Client: How can a helical minibinder grip a surface that mixes acidic side chains with hydrophobic patches? The target is a glycolipid-binding domain-containing protein from Actinomycetes.

Target sequence: MRIRWRGAETGSTETLELSVAAGGVDATSVVESPGRVIRYAARLTERWEFVDLTVEDDLDGTLRLARSSAGDWRVNDVPRPDLSAAIDIDLSFSPFTNTLPIRRLALEPGESRDIVTAYVTDALEVLPDPQRYTHLSSERYLYESRDSDFRREILVDASGLVLDYPGLFVRVAK

Starting binder: GRFRFDEEIEERFEAVMERARKFEDAPDKRARFFIEGQARVVRRAYRRLRDEPSEEAFDLLSELIEQFADELERQERR

A model of the two together, with the target as the first chain:
Amino acid sequence: MRIRWRGAETGSTETLELSVAAGGVDATSVVESPGRVIRYAARLTERWEFVDLTVEDDLDGTLRLARSSAGDWRVNDVPRPDLSAAIDIDLSFSPFTNTLPIRRLALEPGESRDIVTAYVTDALEVLPDPQRYTHLSSERYLYESRDSDFRREILVDASGLVLDYPGLFVRVAK
Amino acid sequence: GRFRFDEEIEERFEAVMERARKFEDAPDKRARFFIEGQARVVRRAYRRLRDEPSEEAFDLLSELIEQFADELERQERR
């Protein structure tokens, strides 16, 4: 399945190839913007739980990120105990990873949950990021940063894939 | 010619980079991370034009400077 997004901040275009099967979920993607190309491959369990990620960036090199079944994180093969509270990743350059907590938490309308993600910055740095997700109605979710004033209402499709992340990303039909 | 490294493009580059430095300690970490990332992209394009001049390198840097200036203006307004 092919999904495309535009990023408003960098003028980026993403083309994601998504494969969903009984053995898990594989996402491979190319994010192109003026002066930069990022390629990533993410593996998730059949329940959309993060397993590993490889990012190749023509500016900042390679990032490898993994979470074991025991919940132990490694960044470029170095243990990262500071990420122990995180279950999901959050990529700064793609709205794909917003789907991970949406599907995993399965919030009822009106329900909120505070989480920590392994946030991947535009410089491919990885740090714990406290966030809150609230299921507003139907296909609308409120994303809130827990250590800043940033908040946005995200519109998703029936599978939890982002349609509109106001000011940041929009899904492209073709 | 029209794509050579000159005083005007250097001044535009330095101006946008100076504006970007004002965000190094900004309390909004999402804005800070974005600005740091874009500054590196712009700086690489600047070095590319300086070291290997071409119409493509000039157009890329010019586009990146304009894009970055627009985003910095949005951040300054909140």

Consultant: All structures and binding outcomes here are computed, not measured. Initially, the binder's second helix offers K29, R40 and R44 to target aspartates, while R30, F33 and F34 lie against other side chains. Its third helix covers target P34.

Client: Would R43→A + E63→Q make the complex more or less stable?

Consultant: More stable, by prediction, making this variant the incumbent. Position 43 has no steady contact either way, and Q63 rests on target P34 as E63 did. Removing a negative charge near an acidic surface may help, but neither mutation is isolated.

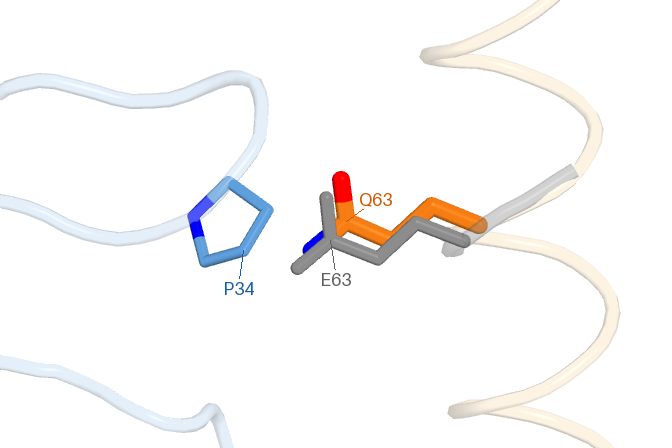
E63→Q beside target P34, with the old side chain gray, the new one orange and target residues blue. Here and below, any dashes link polar atoms that lie close in one sampled model; only those that persist from model to model count as bonds in the text.

Client: What is the expected effect of F34→N + Q38→N + R44→W?

Consultant: Much weaker binding, with no reliable pose. Binder F34 covers target E9 and T10, Q38 grazes T10, and R44 pairs with target D58. Tryptophan cannot replace that salt bridge.

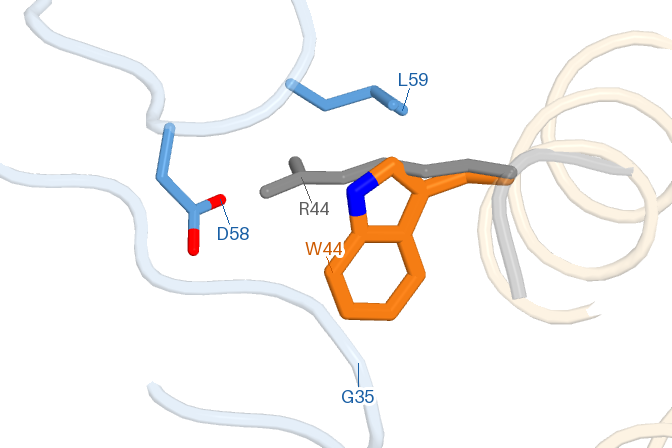
R44→W overlaid on the incumbent's pose, with target G35, D58 and L59.

Client: Does F34→L + Q67→I weaken or strengthen the grip?

Consultant: It weakens the predicted grip greatly. L34 leaves target E9 and T10 and only brushes D122, while I67 scarcely reaches target P34. Lost packing may contribute, despite a new salt bridge from binder R74 to target E9.

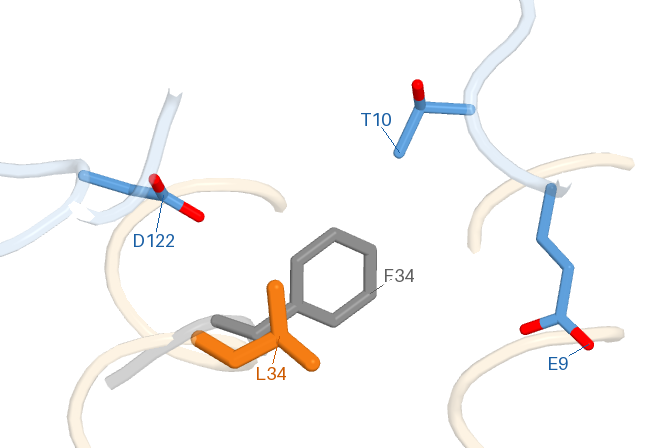
F34→L with target E9, T10 and D122.

Client: Could R30→Q + F34→V cost some grip?

Consultant: Yes, a great deal in the model, which finds no dependable pose. In the incumbent, R30 hydrogen-bonds to target Y119 and Y143 and pairs with D129. Glutamine lacks that charge, and valine lacks F34's reach.

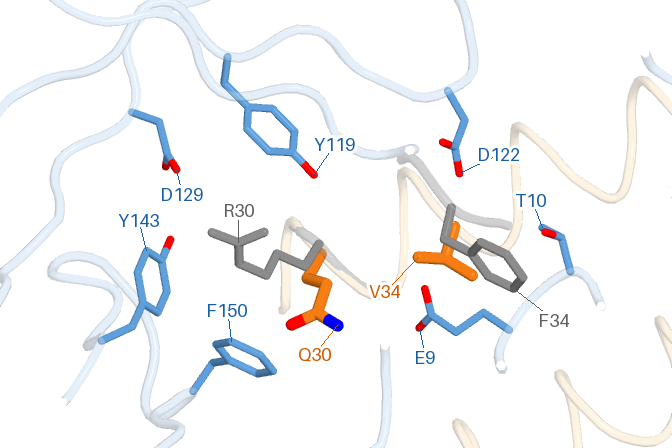
R30→Q + F34→V overlaid on the incumbent's pose, near target E9, T10, Y119, D129 and Y143.

Client: Does R30→Q + F33→R + R44→T make a better binder?

Consultant: No, a far worse one is predicted, without a settled pose. Two salt-bridging arginines go, and a charge replaces the ring lying on target Y119, T121 and L127.

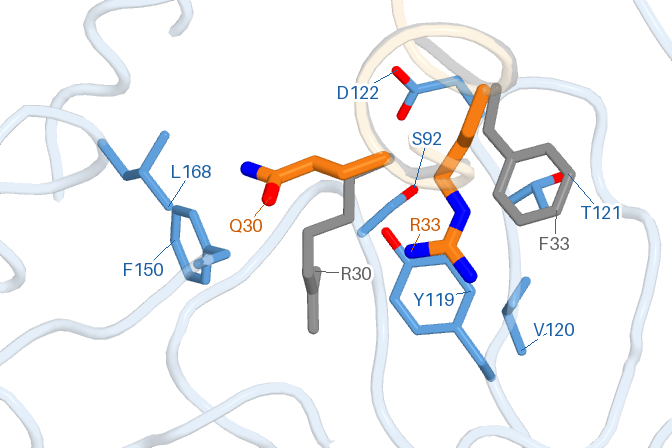
R30→Q + F33→R overlaid on the incumbent's pose, near target Y119, T121 and F150.

Client: Is F33→E + L64→R bad news for binding?

Consultant: Yes, predicted binding suffers badly and placement is uncertain. Both mutations put charges where hydrophobic side chains pack, F33 around target L127 and L64 on target P34. Burying them is probably costly.

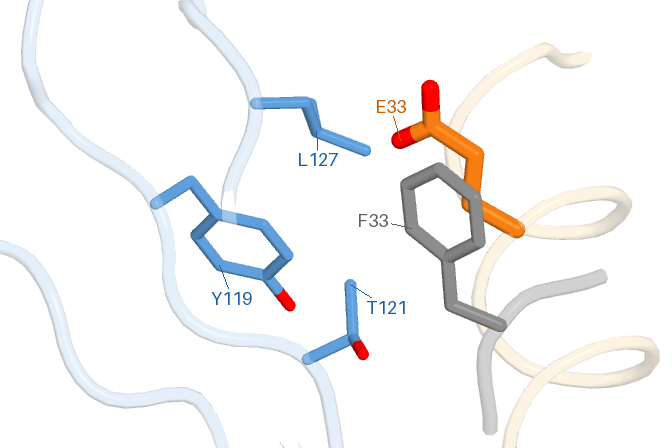
F33→E with target Y119, T121 and L127.

Client: With E36→G + F68→L, is the complex more or less stable?

Consultant: About equally stable, as modelled, so the incumbent stays. Glycine removes a like charge near target E125, though it generally destabilizes helices. Position 68 has no steady contact either way.

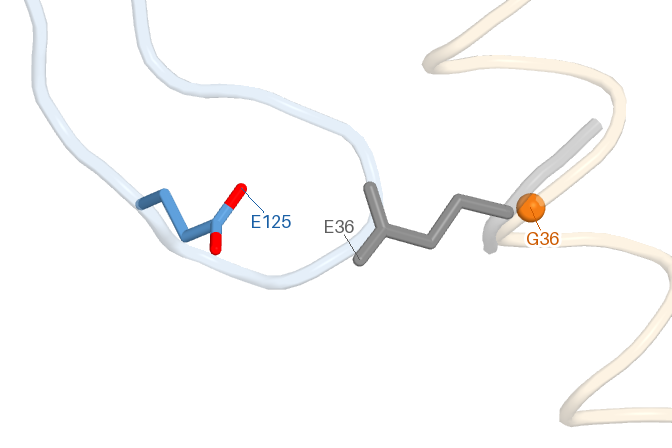
E36→G with target E125.

Client: What should I expect from R40→M + Q75→Y?

Consultant: Sharply diminished predicted binding, with no trustworthy pose. Q75 has no steady contact, so the likelier cause is losing R40's salt bridge to target D60.

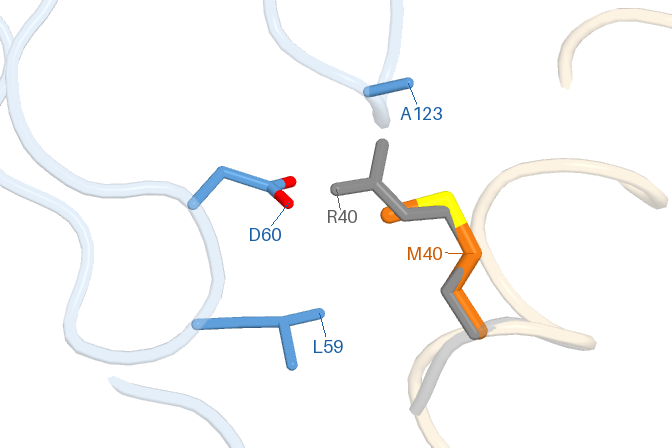
R40→M overlaid on the incumbent's pose, with target L59, D60 and A123.

Client: Does F33→N + F34→L strengthen or weaken the hold?

Consultant: The computed hold weakens. N33 keeps target T121 and gains hydrogen bonds to D122, but gives up Y119 and L127. L34 keeps target E9 but loses T10. The new bonds apparently fall short of compensating here.

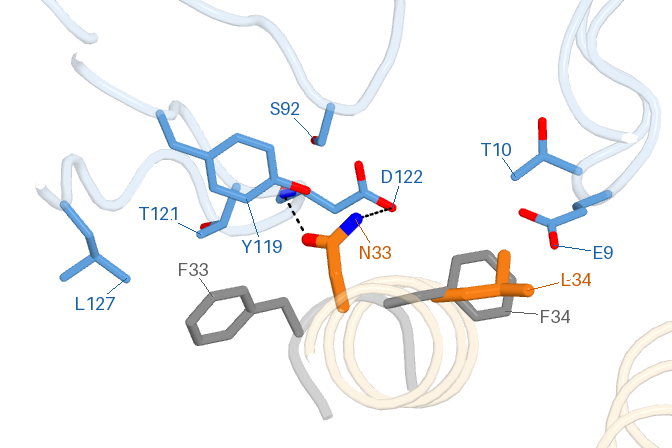
F33→N + F34→L with target E9, T10, Y119, T121, D122 and L127.

Client: Could K29→R + R40→E + R44→V loosen the grip?

Consultant: Yes, severely, by prediction, leaving no credible pose. Position 29 stays positive, but valine cannot pair with target D58, and glutamate would be expected to repel target D60.

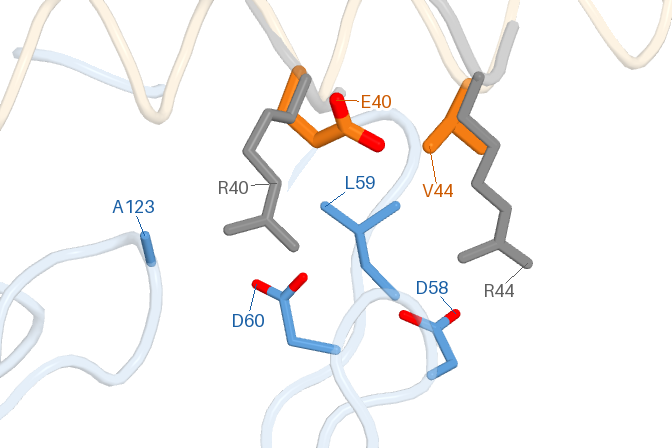
R40→E + R44→V overlaid on the incumbent's pose, with target D58, L59, D60 and A123.

Client: Is the binder better with R30→V + R44→K?

Consultant: No, it is predicted to be far worse, with no secure placement. Valine cannot form R30's polar contacts. Lysine keeps the charge facing target D58, but its own effect cannot be separated.

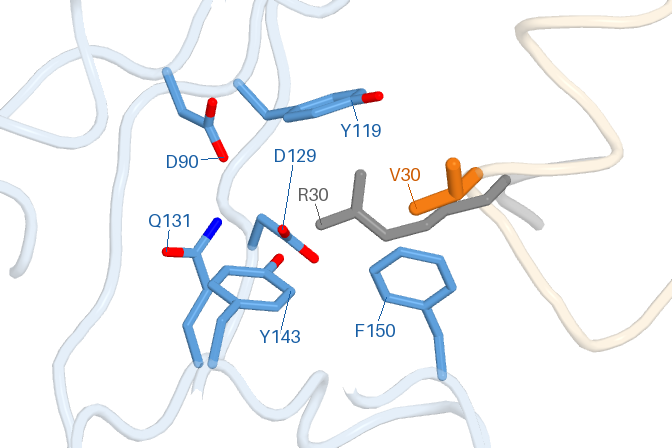
R30→V with target Y119, D129, Y143 and F150.

Client: Is R4→A + I9→L + D28→I bad news?

Consultant: Yes, modelled binding drops. Binder positions 4 and 9 make no steady contact, loop residue I28 just grazes target S148 and D149, and K29 stops packing against target D147. These small changes offer no clear explanation.

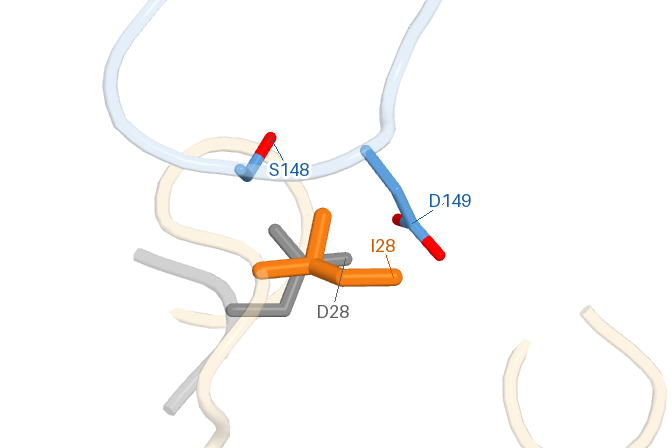
D28→I with target S148 and D149.

Client: Would R30→K + F34→W + R44→S leave the complex more or less stable?

Consultant: Less stable, as computed. K30 retains the links to target D129 and Y143, but W34 makes only glancing contact with target T10 and D122, and S44 loses target D58.

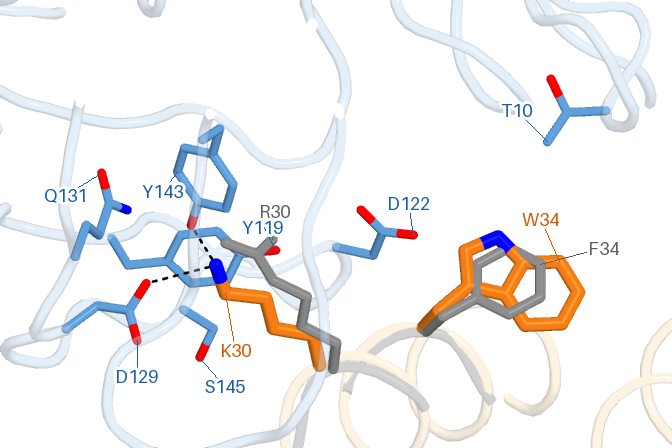
R30→K + F34→W with target T10, Y119, D122, D129 and Y143.

Client: What is the expected effect of K29→P + L60→M?

Consultant: Diminished binding, in a different pose. P29 loses the salt bridges to target D129 and D147, while M60 sits on target R171, V172 and A173 instead of P34 and G35. Proline may also distort the helix.

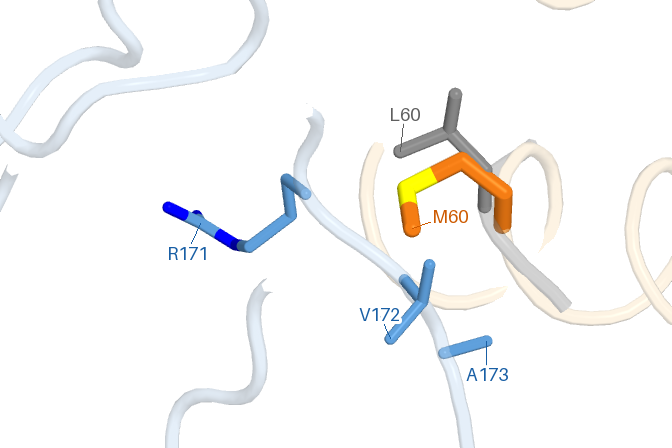
L60→M with target R171, V172 and A173, the old binder overlaid on the new pose.

Client: Does I9→L + Q67→I + E71→I weaken or strengthen the grip?

Consultant: It strengthens the predicted grip, giving a new incumbent. I67 packs against target P34, which Q67 only skimmed, and I71 removes a negative charge near target E9. Binder L9 makes no steady contact. Since Q67→I also appears in a losing variant, relieving repulsion is a plausible but unproven reason.

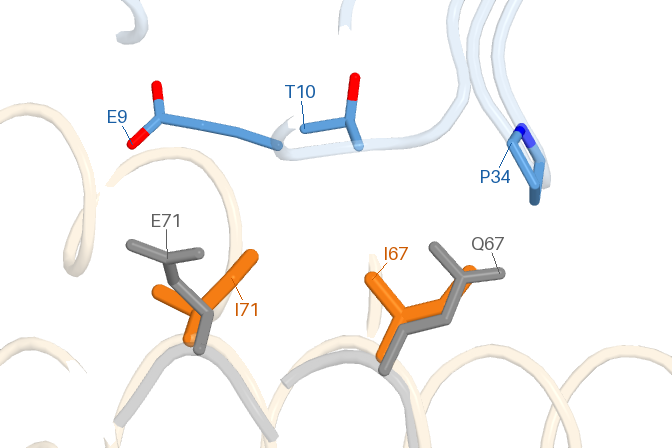
Q67→I + E71→I with target E9, T10 and P34.

Client: Could F34→Y + E36→D cost any grip?

Consultant: No, the modelled grip stays about the same, so neither is kept. Y34 preserves the packing on target E9 and T10 and adds a hydrogen bond to E9. D36 withdraws from target E125, without evident net benefit.

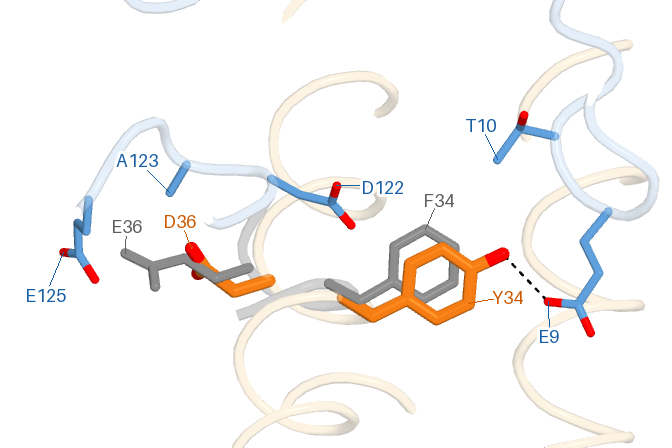
F34→Y + E36→D with target E9, T10, A123 and E125.

Client: Does F33→S + F34→L make a better binder?

Consultant: Yes, by prediction, and it becomes the incumbent. S33 gives up target L127 but keeps T121 and hydrogen-bonds to D122's backbone. L34 holds target E9, while binder K29 gains target Y119 and binder I67 gains target T10. Neighbors may be covering surface the rings vacate. The similar F33→N + F34→L loses on an earlier background, so serine or the surroundings could make the difference.

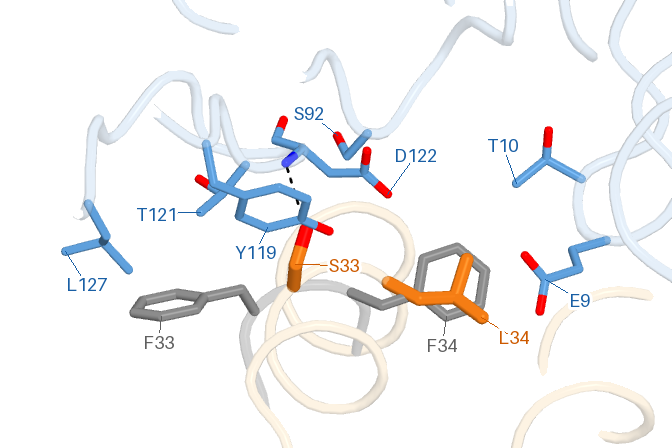
F33→S + F34→L with target E9, T10, Y119, T121, D122 and L127.

Client: Is R30→E + L34→M bad news for binding?

Consultant: Yes, predicted binding falls steeply. E30 still touches target F150, and M34 target E9, though binder K29 loses target L127. Contacts explain little, but reversing a charge near target aspartates is a plausible cause.

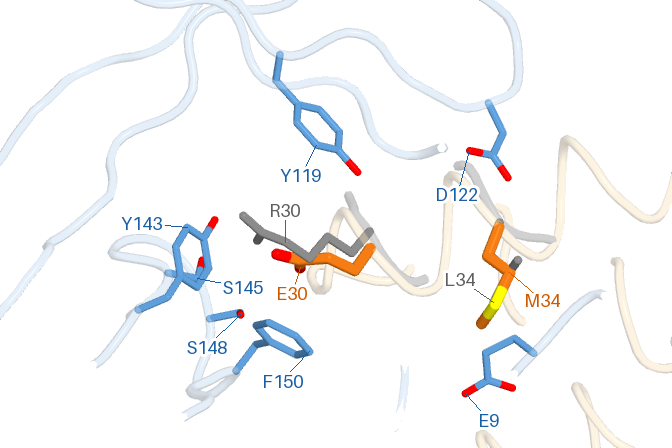
R30→E + L34→M with target E9, Y119, Y143 and F150.

Client: Which design comes out best overall?

Consultant: The one carrying I9→L + F33→S + F34→L + R43→A + E63→Q + Q67→I + E71→I. It is predicted to bind far better than the start, with a confidently modelled interface.

Final sequence: GRFRFDEELEERFEAVMERARKFEDAPDKRARSLIEGQARVVARAYRRLRDEPSEEAFDLLSQLIEIFADILERQERR

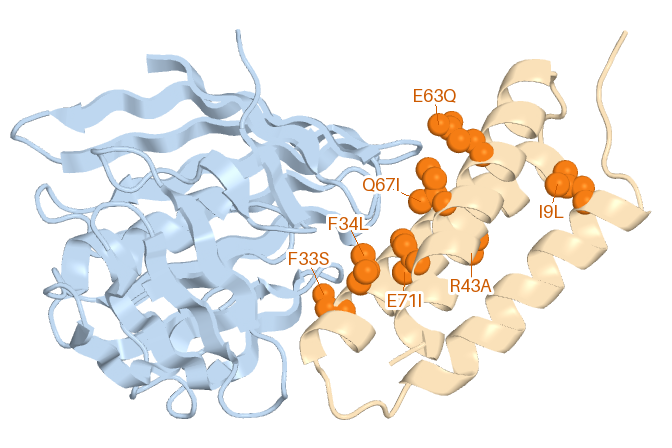
The final complex, with the target pale blue, the binder pale orange and side chains that differ from the start as orange spheres.

Client: What does this target want from a binder?

Consultant: The predictions favor long, positive side chains on the second helix: K29 for target D129 and D147, R40 for D60, R44 for D58, and R30 against F150. Every variant replacing one of these fares worse, though always with other mutations alongside.

They also favor hydrophobic binder residues V41, L60, L64 and I67 around target P34 and G35, with neutral Q63 beside them, and uncharged I71 and L34 at target E9. Position 33 can be aromatic or, in the final setting, a small hydrogen-bonding serine. They disfavor acids at binder positions 30 and 40, either charge at 33, and proline at 29, with the same caveat that these mutations never come alone.